A tryptophan on one helix of an antibiotic biosynthesis monooxygenase from Bacteroidota marked the site, with a phenylalanine nearby, several basic residues around it and a strand at its edge. The binder was a nanobody, numbered sequentially along its chain. Every structure was modelled, and whether an edit helped, hurt or spared binding was decided by computation rather than measurement.

Target sequence: MIIRIVKMTFLPEGIPDFLSLFEARKSQIRSQEGCTHLELLKDLAQDNIYFTYSYWEDPKYLEQYRNSAFFADTWAKTKALFQDKAQAWSVVREVVLA

Starting nanobody: EVQLAESGGGLVEPGGSLRLSCAASGRLFRKALIGWGRQAPGKQRELVATISTSGYTDYVDSVKGRFTISRDNAKNTVYLQMNSLKPEDTAVYYCNAFVEDARGYIDDSWGQGTQVTVSS

This is the structural model for those sequences.
Amino acid sequence: MIIRIVKMTFLPEGIPDFLSLFEARKSQIRSQEGCTHLELLKDLAQDNIYFTYSYWEDPKYLEQYRNSAFFADTWAKTKALFQDKAQAWSVVREVVLA
Amino acid sequence: EVQLAESGGGLVEPGGSLRLSCAASGRLFRKALIGWGRQAPGKQRELVATISTSGYTDYVDSVKGRFTISRDNAKNTVYLQMNSLKPEDTAVYYCNAFVEDARGYIDDSWGQGTQVTVSS
Repeated sequence: MIIRIVKMTFLPEGIPDFLSLFEARKSQIRSQEGCTHLELLKDLAQDNIYFTYSYWEDPKYLEQYRNSAFFADTWAKTKALFQDKAQAWSVVREVVLA
Repeated sequence: EVQLAESGGGLVEPGGSLRLSCAASGRLFRKALIGWGRQAPGKQRELVATISTSGYTDYVDSVKGRFTISRDNAKNTVYLQMNSLKPEDTAVYYCNAFVEDARGYIDDSWGQGTQVTVSS
């Protein structure tokens, strides 16, 4: 199981358009083969910083999604609203405490 | 930084064919997901085809079966073969490159575009 975290920093005036785009695309993202979880997170202190937080059963499914025309189109439209370059991490749970 | 140069656009009759070329900077060509987007008059730009570094291809439904994306790693070039062209395929076609670097920074680049016009 892979956790994919994407940090996005938006132009403040682009935030409504981003939220509208995410609303339009979120179900198709969540339905991608191997995707088991999807959240949109907002930074507590900086109103223009958002994260997507998703789980993938295996790295191959995340790679399949990232190579799709659907992803490329969604990303290009989202990037048009950025203040800064996005950064992403693909991680596994190393330690979990109850 | 990725620099992209498109060519091969033109005027064609319905049912005709065109081949677009996208020449990319050599350093980033082998690391990028390359795609073709298009922008019809009064429409938002949309990606229609992608090809990965390993040669995996994907298409949107509206062009599937008519368009073929391919890559020539020796020439750092991606092609879009467009067959059975329709008036609704009229648009400026843009090459796109998507890269995630080793530090996780994600960027993409667009070329300047090439006009394709399909009219009787």

At the start, the binder's CDR3 lay against target F71 and W75, paired its backbone with A86 and A88, and formed salt bridges to R4, R66, K79 and K85. CDR1 and CDR2 covered target N67 to A69, while framework residues met the helix from A72 to K77. Each variant was built on the best design so far and compared with it.

The model said A102E, in CDR3, left the interface about as strong as before. Neither alanine nor glutamate kept steady contact with the target, so the added charge apparently found no partner. The edit was not kept.

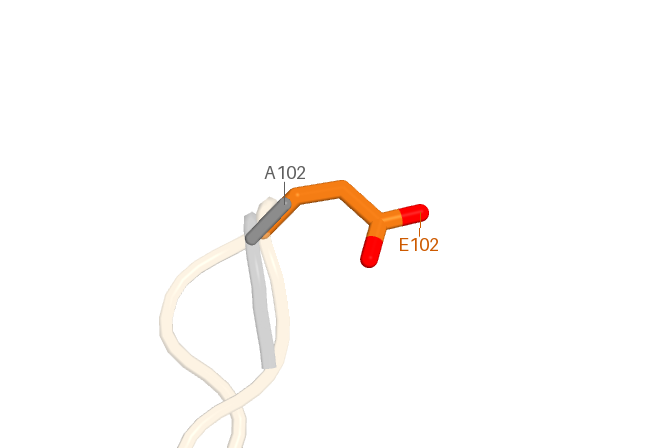
A102E, with the old side chain gray and the new one orange; target residues, blue in these close-ups, are too distant to be drawn here. Only one of the repeated predictions is pictured each time, with dashes for its possible hydrogen bonds; the description keeps to bonds found in a majority of the models.

Variant D108E, also in CDR3, showed no real change in predicted affinity and was set aside. The longer acid kept the backbone hydrogen bond and packing with target K79 and reached A76, but gave up its salt bridge to K79. Binder D107 also lost its bridge to K79, and I106 left target A88. The new packing may have offset these losses.

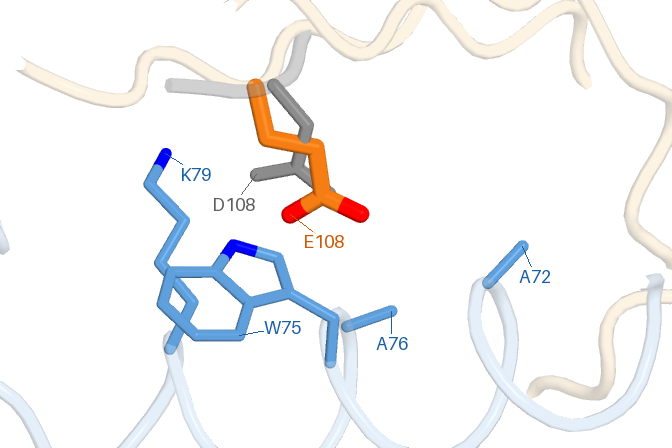
D108E with target A72, W75, A76 and K79.

Predicted binding with F98Y held. Both rings at this CDR3 position rested against target F71 and W75, and the added hydroxyl found no hydrogen bond. F98 stayed.

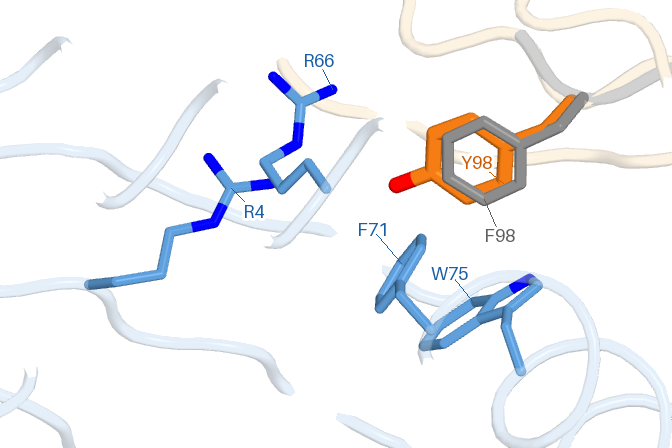
F98Y with target R4, R66, F71 and W75.

The model said L33Y in CDR1 with E100T in CDR3 greatly weakened the interface. L33 had touched target N67, and E100 had formed salt bridges to R4 and R66. The variant could not be placed reliably, so its contacts were unknown. Losing the acid between the arginines was a plausible cause, but the bulkier tyrosine could not be ruled out.

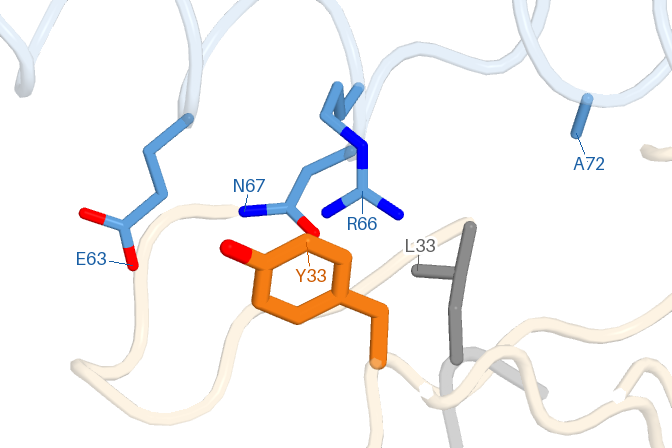
L33Y with target E63, R66, N67 and A72.

Variant G104P, in CDR3, brought a large loss in predicted affinity. The glycine had shared a backbone hydrogen bond with target A88, and the proline variant gave no trustworthy pose. Proline lacks an amide hydrogen and restricts the backbone, either of which could have spoiled the strand pairing.

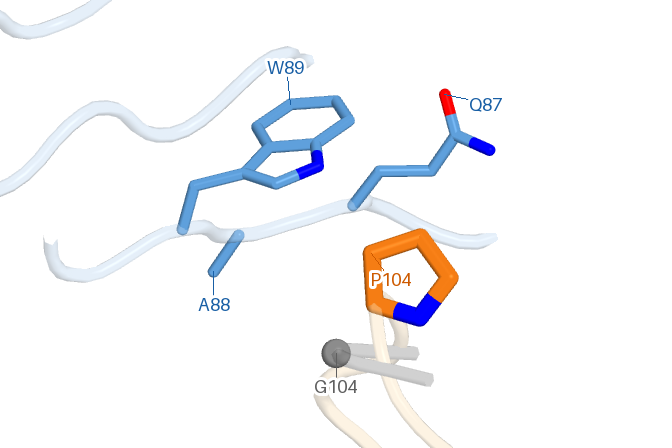
G104P with target Q87, A88 and W89.

Predicted binding with G104M worsened sharply. Methionine preserved the backbone bond to target A88 and added contact with W89, but neighbouring binder R103 lost its backbone hydrogen bond to Q87. A side chain here seemed to disturb the loop more than the extra packing repaid.

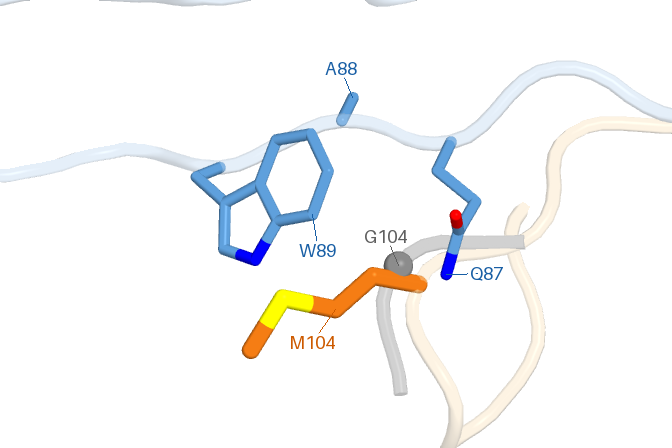
G104M with target Q87, A88 and W89.

The model said Y105S with I106V, both in CDR3, weakened the interface. Y105 had leaned on target Q87; serine instead touched K85 and hydrogen-bonded to the A86 backbone. Valine kept I106's contact with W75, but neither its packing against A88 nor its backbone bond to A86. Binder R103 and G104 lost their bonds to the target strand, and F98 shifted from F71 to A72. The loop appeared to have slipped, though this variant could not show which edit was responsible.

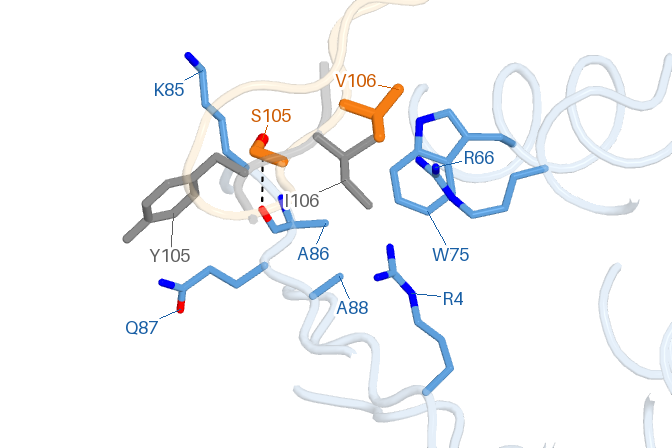
Y105S and I106V with target R4, R66, W75 and K85 to A88.

Variant G104N showed a loss in predicted affinity. Like methionine, asparagine kept the bond to target A88 and reached W89, while contacts fell away elsewhere: binder Y56 left N67, and D107 no longer lay against K85. The position seemed to depend on glycine's small size or flexibility. The starting sequence remained the best design so far.

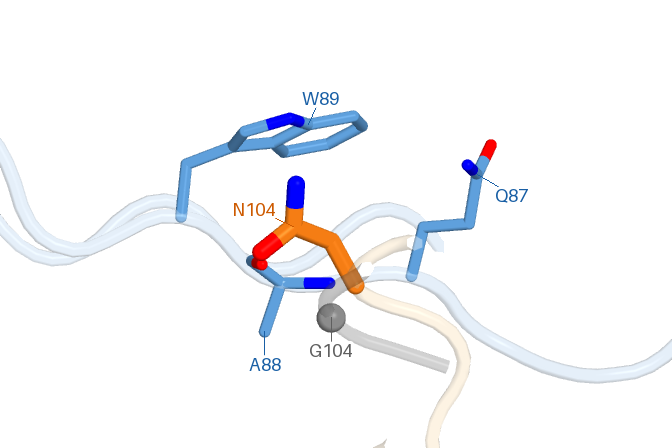
G104N with target Q87, A88 and W89.

Predicted binding with S54D and Y59M, both in CDR2, improved. Neither position had steady target contact before or after, and the only change noted was that binder D58 stopped resting against target A69. The contacts did not explain the gain, and neither edit could be credited alone. Both were carried forward in the best design so far.

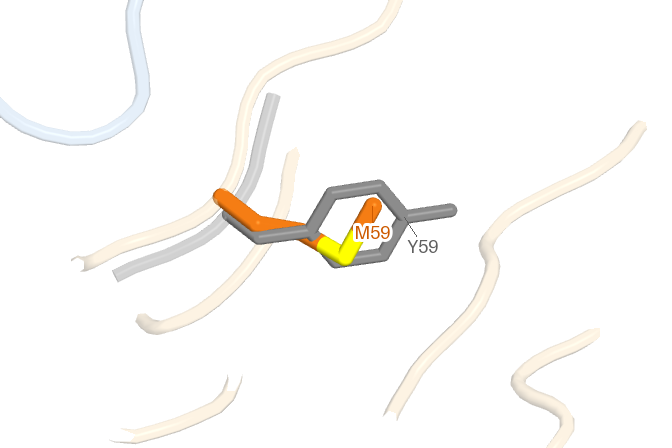
Y59M, with no target residue near enough to be drawn.

The model said I106Q greatly weakened the interface of that design. Glutamine still lay against target W75 but lost isoleucine's backbone bond to A86, and binder R103 lost its bond to Q87. The amide gained no hydrogen bond, suggesting that it sat unsatisfied in these surroundings and loosened the strand pairing.

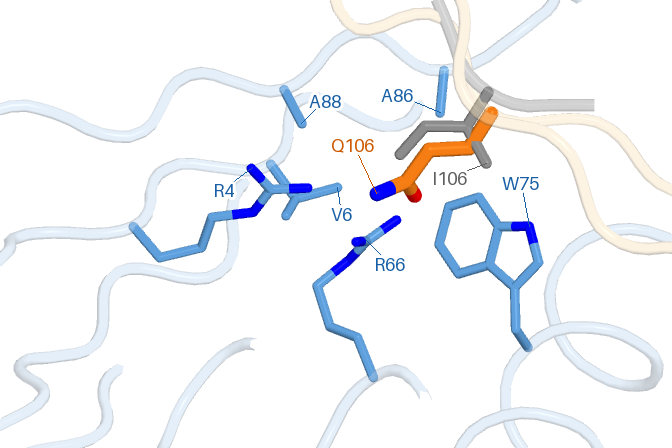
I106Q with target R4, V6, R66, W75, A86 and A88.

Variant I106V, this time alone, left predicted affinity about unchanged and was not kept. Valine preserved both the contact with target W75 and the backbone bond to A86, so isoleucine's extra carbon seemed dispensable. This pointed to Y105S, or the combination, as the source of the earlier loss, although CDR2 had changed since.

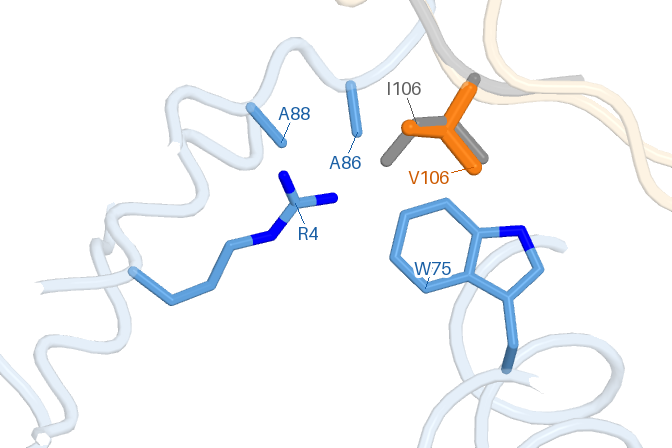
I106V with target R4, W75, A86 and A88.

Predicted binding with F98H improved. Histidine sat against target F71 and W75 just as phenylalanine had, so the contacts did not account for the gain. A smaller, more polar ring may have suited a spot so near target R66. F98H joined the best design so far.

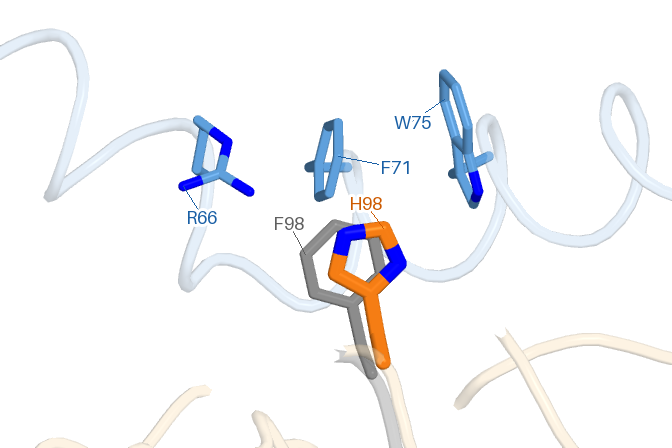
F98H with target R66, F71 and W75.

The model said D58N, in CDR2, greatly weakened the interface. The aspartate had nestled against target S68 and A69 and hydrogen-bonded to the A69 backbone; with asparagine, no dependable pose emerged. Since the two are nearly the same size, the charge or the exchange of an acceptor oxygen for a donor group probably mattered.

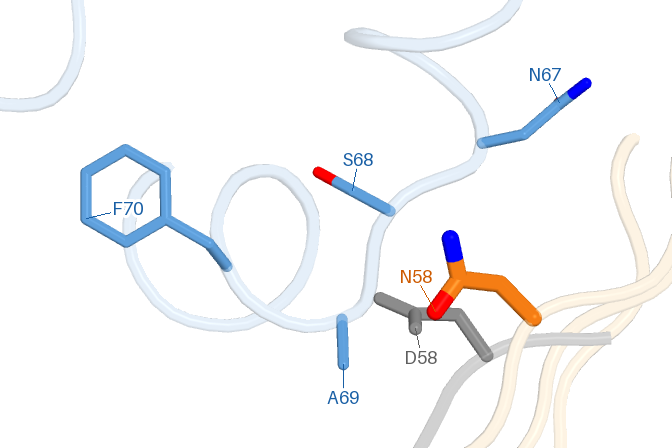
D58N with target N67, S68, A69 and F70.

Variant I106Q, now made alongside H98, showed a gain in predicted affinity. Glutamine kept the contact with target W75 and the backbone bond to A86, settled against A86, and added a hydrogen bond to R66. Binder H98 gained hydrogen bonds to R66 and W75, while D108 lost its backbone bond to K79. Only F98H separated this variant from the earlier I106Q, suggesting that glutamine needed histidine to complete a polar network. The edit entered the best design so far.

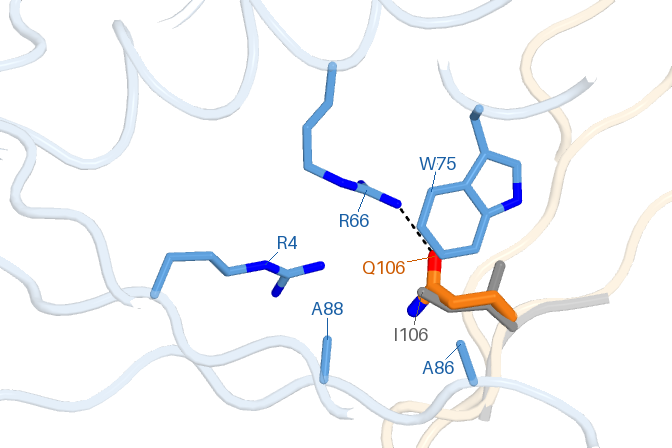
I106Q with target R4, R66, W75, A86 and A88.

Predicted binding with H98L worsened. Leucine still touched target F71 and W75 but could not make histidine's hydrogen bonds to R66 and W75, and binder D108 also lost its bond to W75. A new hydrogen bond from binder Y105 to Q87 and a salt bridge from D108 to K79 evidently did not compensate. Packing alone seemed insufficient with Q106 present.

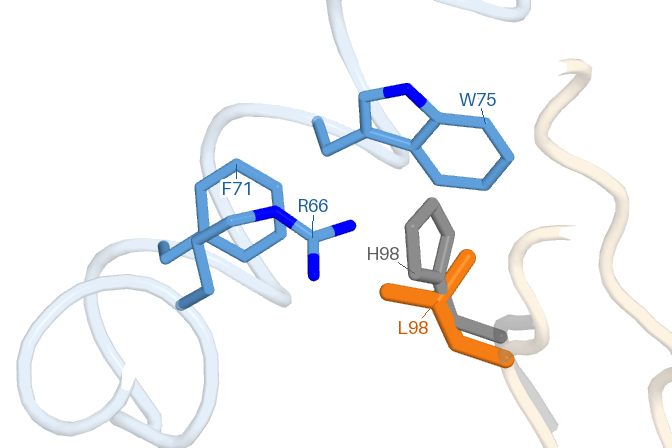
H98L with target R66, F71 and W75.

The model said G104N, retried in this design, greatly weakened the interface. Asparagine now had no steady target contact, and the backbone bond to A88 was gone. Binder H98 lost its hold on R66 and F71, and S52 left N67. The disturbance reached well beyond the edit, again suggesting that the loop relied on glycine.

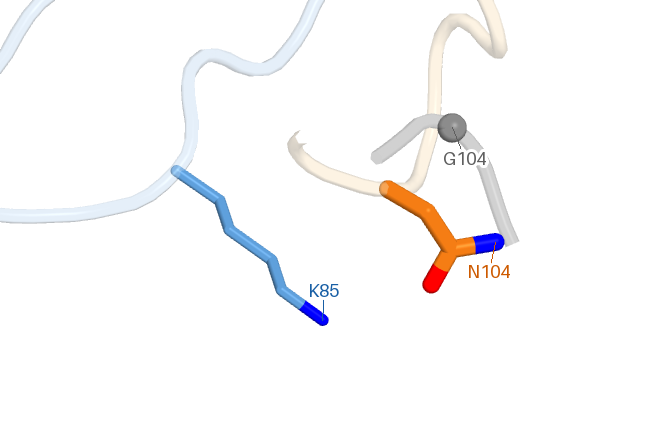
G104N with target K85, the old binder laid onto the new pose.

Variant Y105D with D108S, both in CDR3, brought a large loss in predicted affinity. Y105 had covered target Q87, while D108 had hydrogen-bonded to W75 and lain against K79. The modelled pose was too uncertain to read. Removing the ring or moving the negative charge could each have contributed, and their effects could not be separated.

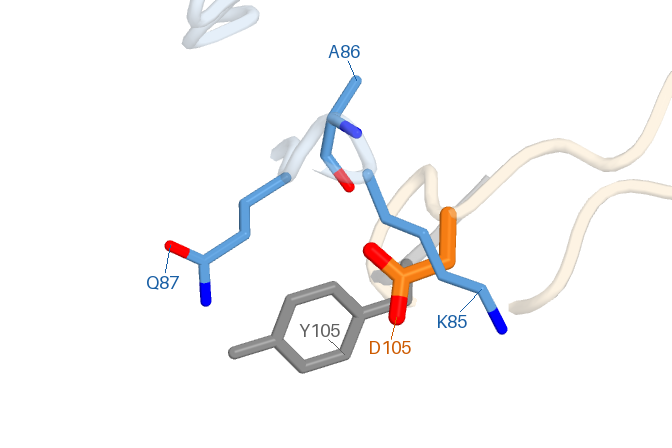
Y105D with target K85, A86 and Q87.

Predicted binding with H98I worsened sharply. Isoleucine lost all of histidine's contacts with target R66, F71 and W75 and only grazed A72. Binder Y105 moved onto W75, K85 and A86, E100 lost its salt bridge to R4, and R103 and G104 came away from the strand. Branching next to the backbone may have made isoleucine fit worse than leucine or the rings, displacing CDR3.

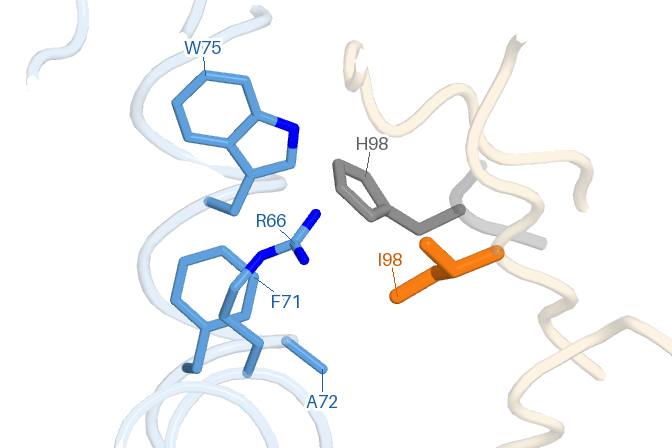
H98I with target R66, F71, A72 and W75.

The model said T50I, in CDR2, greatly weakened the interface. Threonine had touched target A69 and hydrogen-bonded to the backbone of N67 and A69. Isoleucine spread across N67, S68 and A69 without those bonds, and binder Q44 lost contact with K77. Broader nonpolar contact apparently could not replace the hydroxyl.

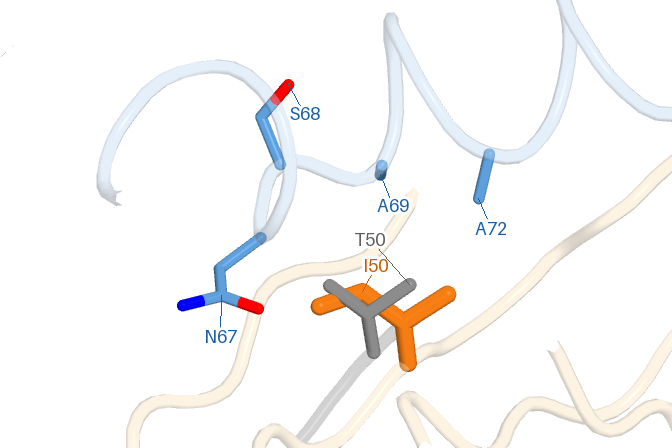
T50I with target N67, S68, A69 and A72.

The best design overall carried S54D, Y59M, F98H and I106Q. It was predicted to bind far better than the start, with a confidently modelled interface.

Final nanobody: EVQLAESGGGLVEPGGSLRLSCAASGRLFRKALIGWGRQAPGKQRELVATISTDGYTDMVDSVKGRFTISRDNAKNTVYLQMNSLKPEDTAVYYCNAHVEDARGYQDDSWGQGTQVTVSS

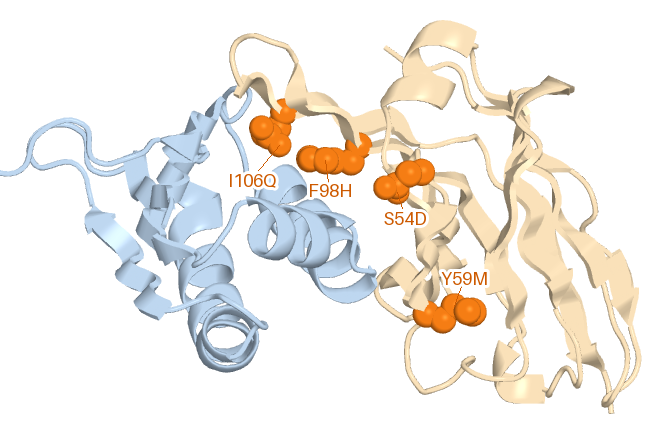
The final complex, with the target pale blue, the binder pale orange and the side chains that differ from the start as orange spheres.

At the centre of the site, the predictions favored a binder that both covered target F71 and W75 and hydrogen-bonded to R66 and W75. H98 and Q106 did this together. Beside F98, position 106 preferred isoleucine or valine to glutamine; beside Q106, position 98 preferred histidine to leucine and especially to isoleucine.

Along target A86 to A88, the predictions favored intact backbone pairing, with glycine at binder 104 rather than proline, methionine or asparagine. Against target N67 to A69, they favored the small hydrogen-bonding side chains of T50 and D58, and disfavored even similarly shaped replacements.

The favored design also kept E100 facing target R4 and R66, Y105 over Q87, D107 at K85 and D108 between W75 and K79, along with L33 at N67 and framework contacts from Q44, R45 and L47 to the helix. Evidence for these was thinner, since most were edited only in pairs or not at all, and 108 tolerated glutamate in the starting design. D54 and M59 were favored as a pair without an evident reason. Above all, the predictions argued against trading hydrogen bonds to this target for extra nonpolar contact.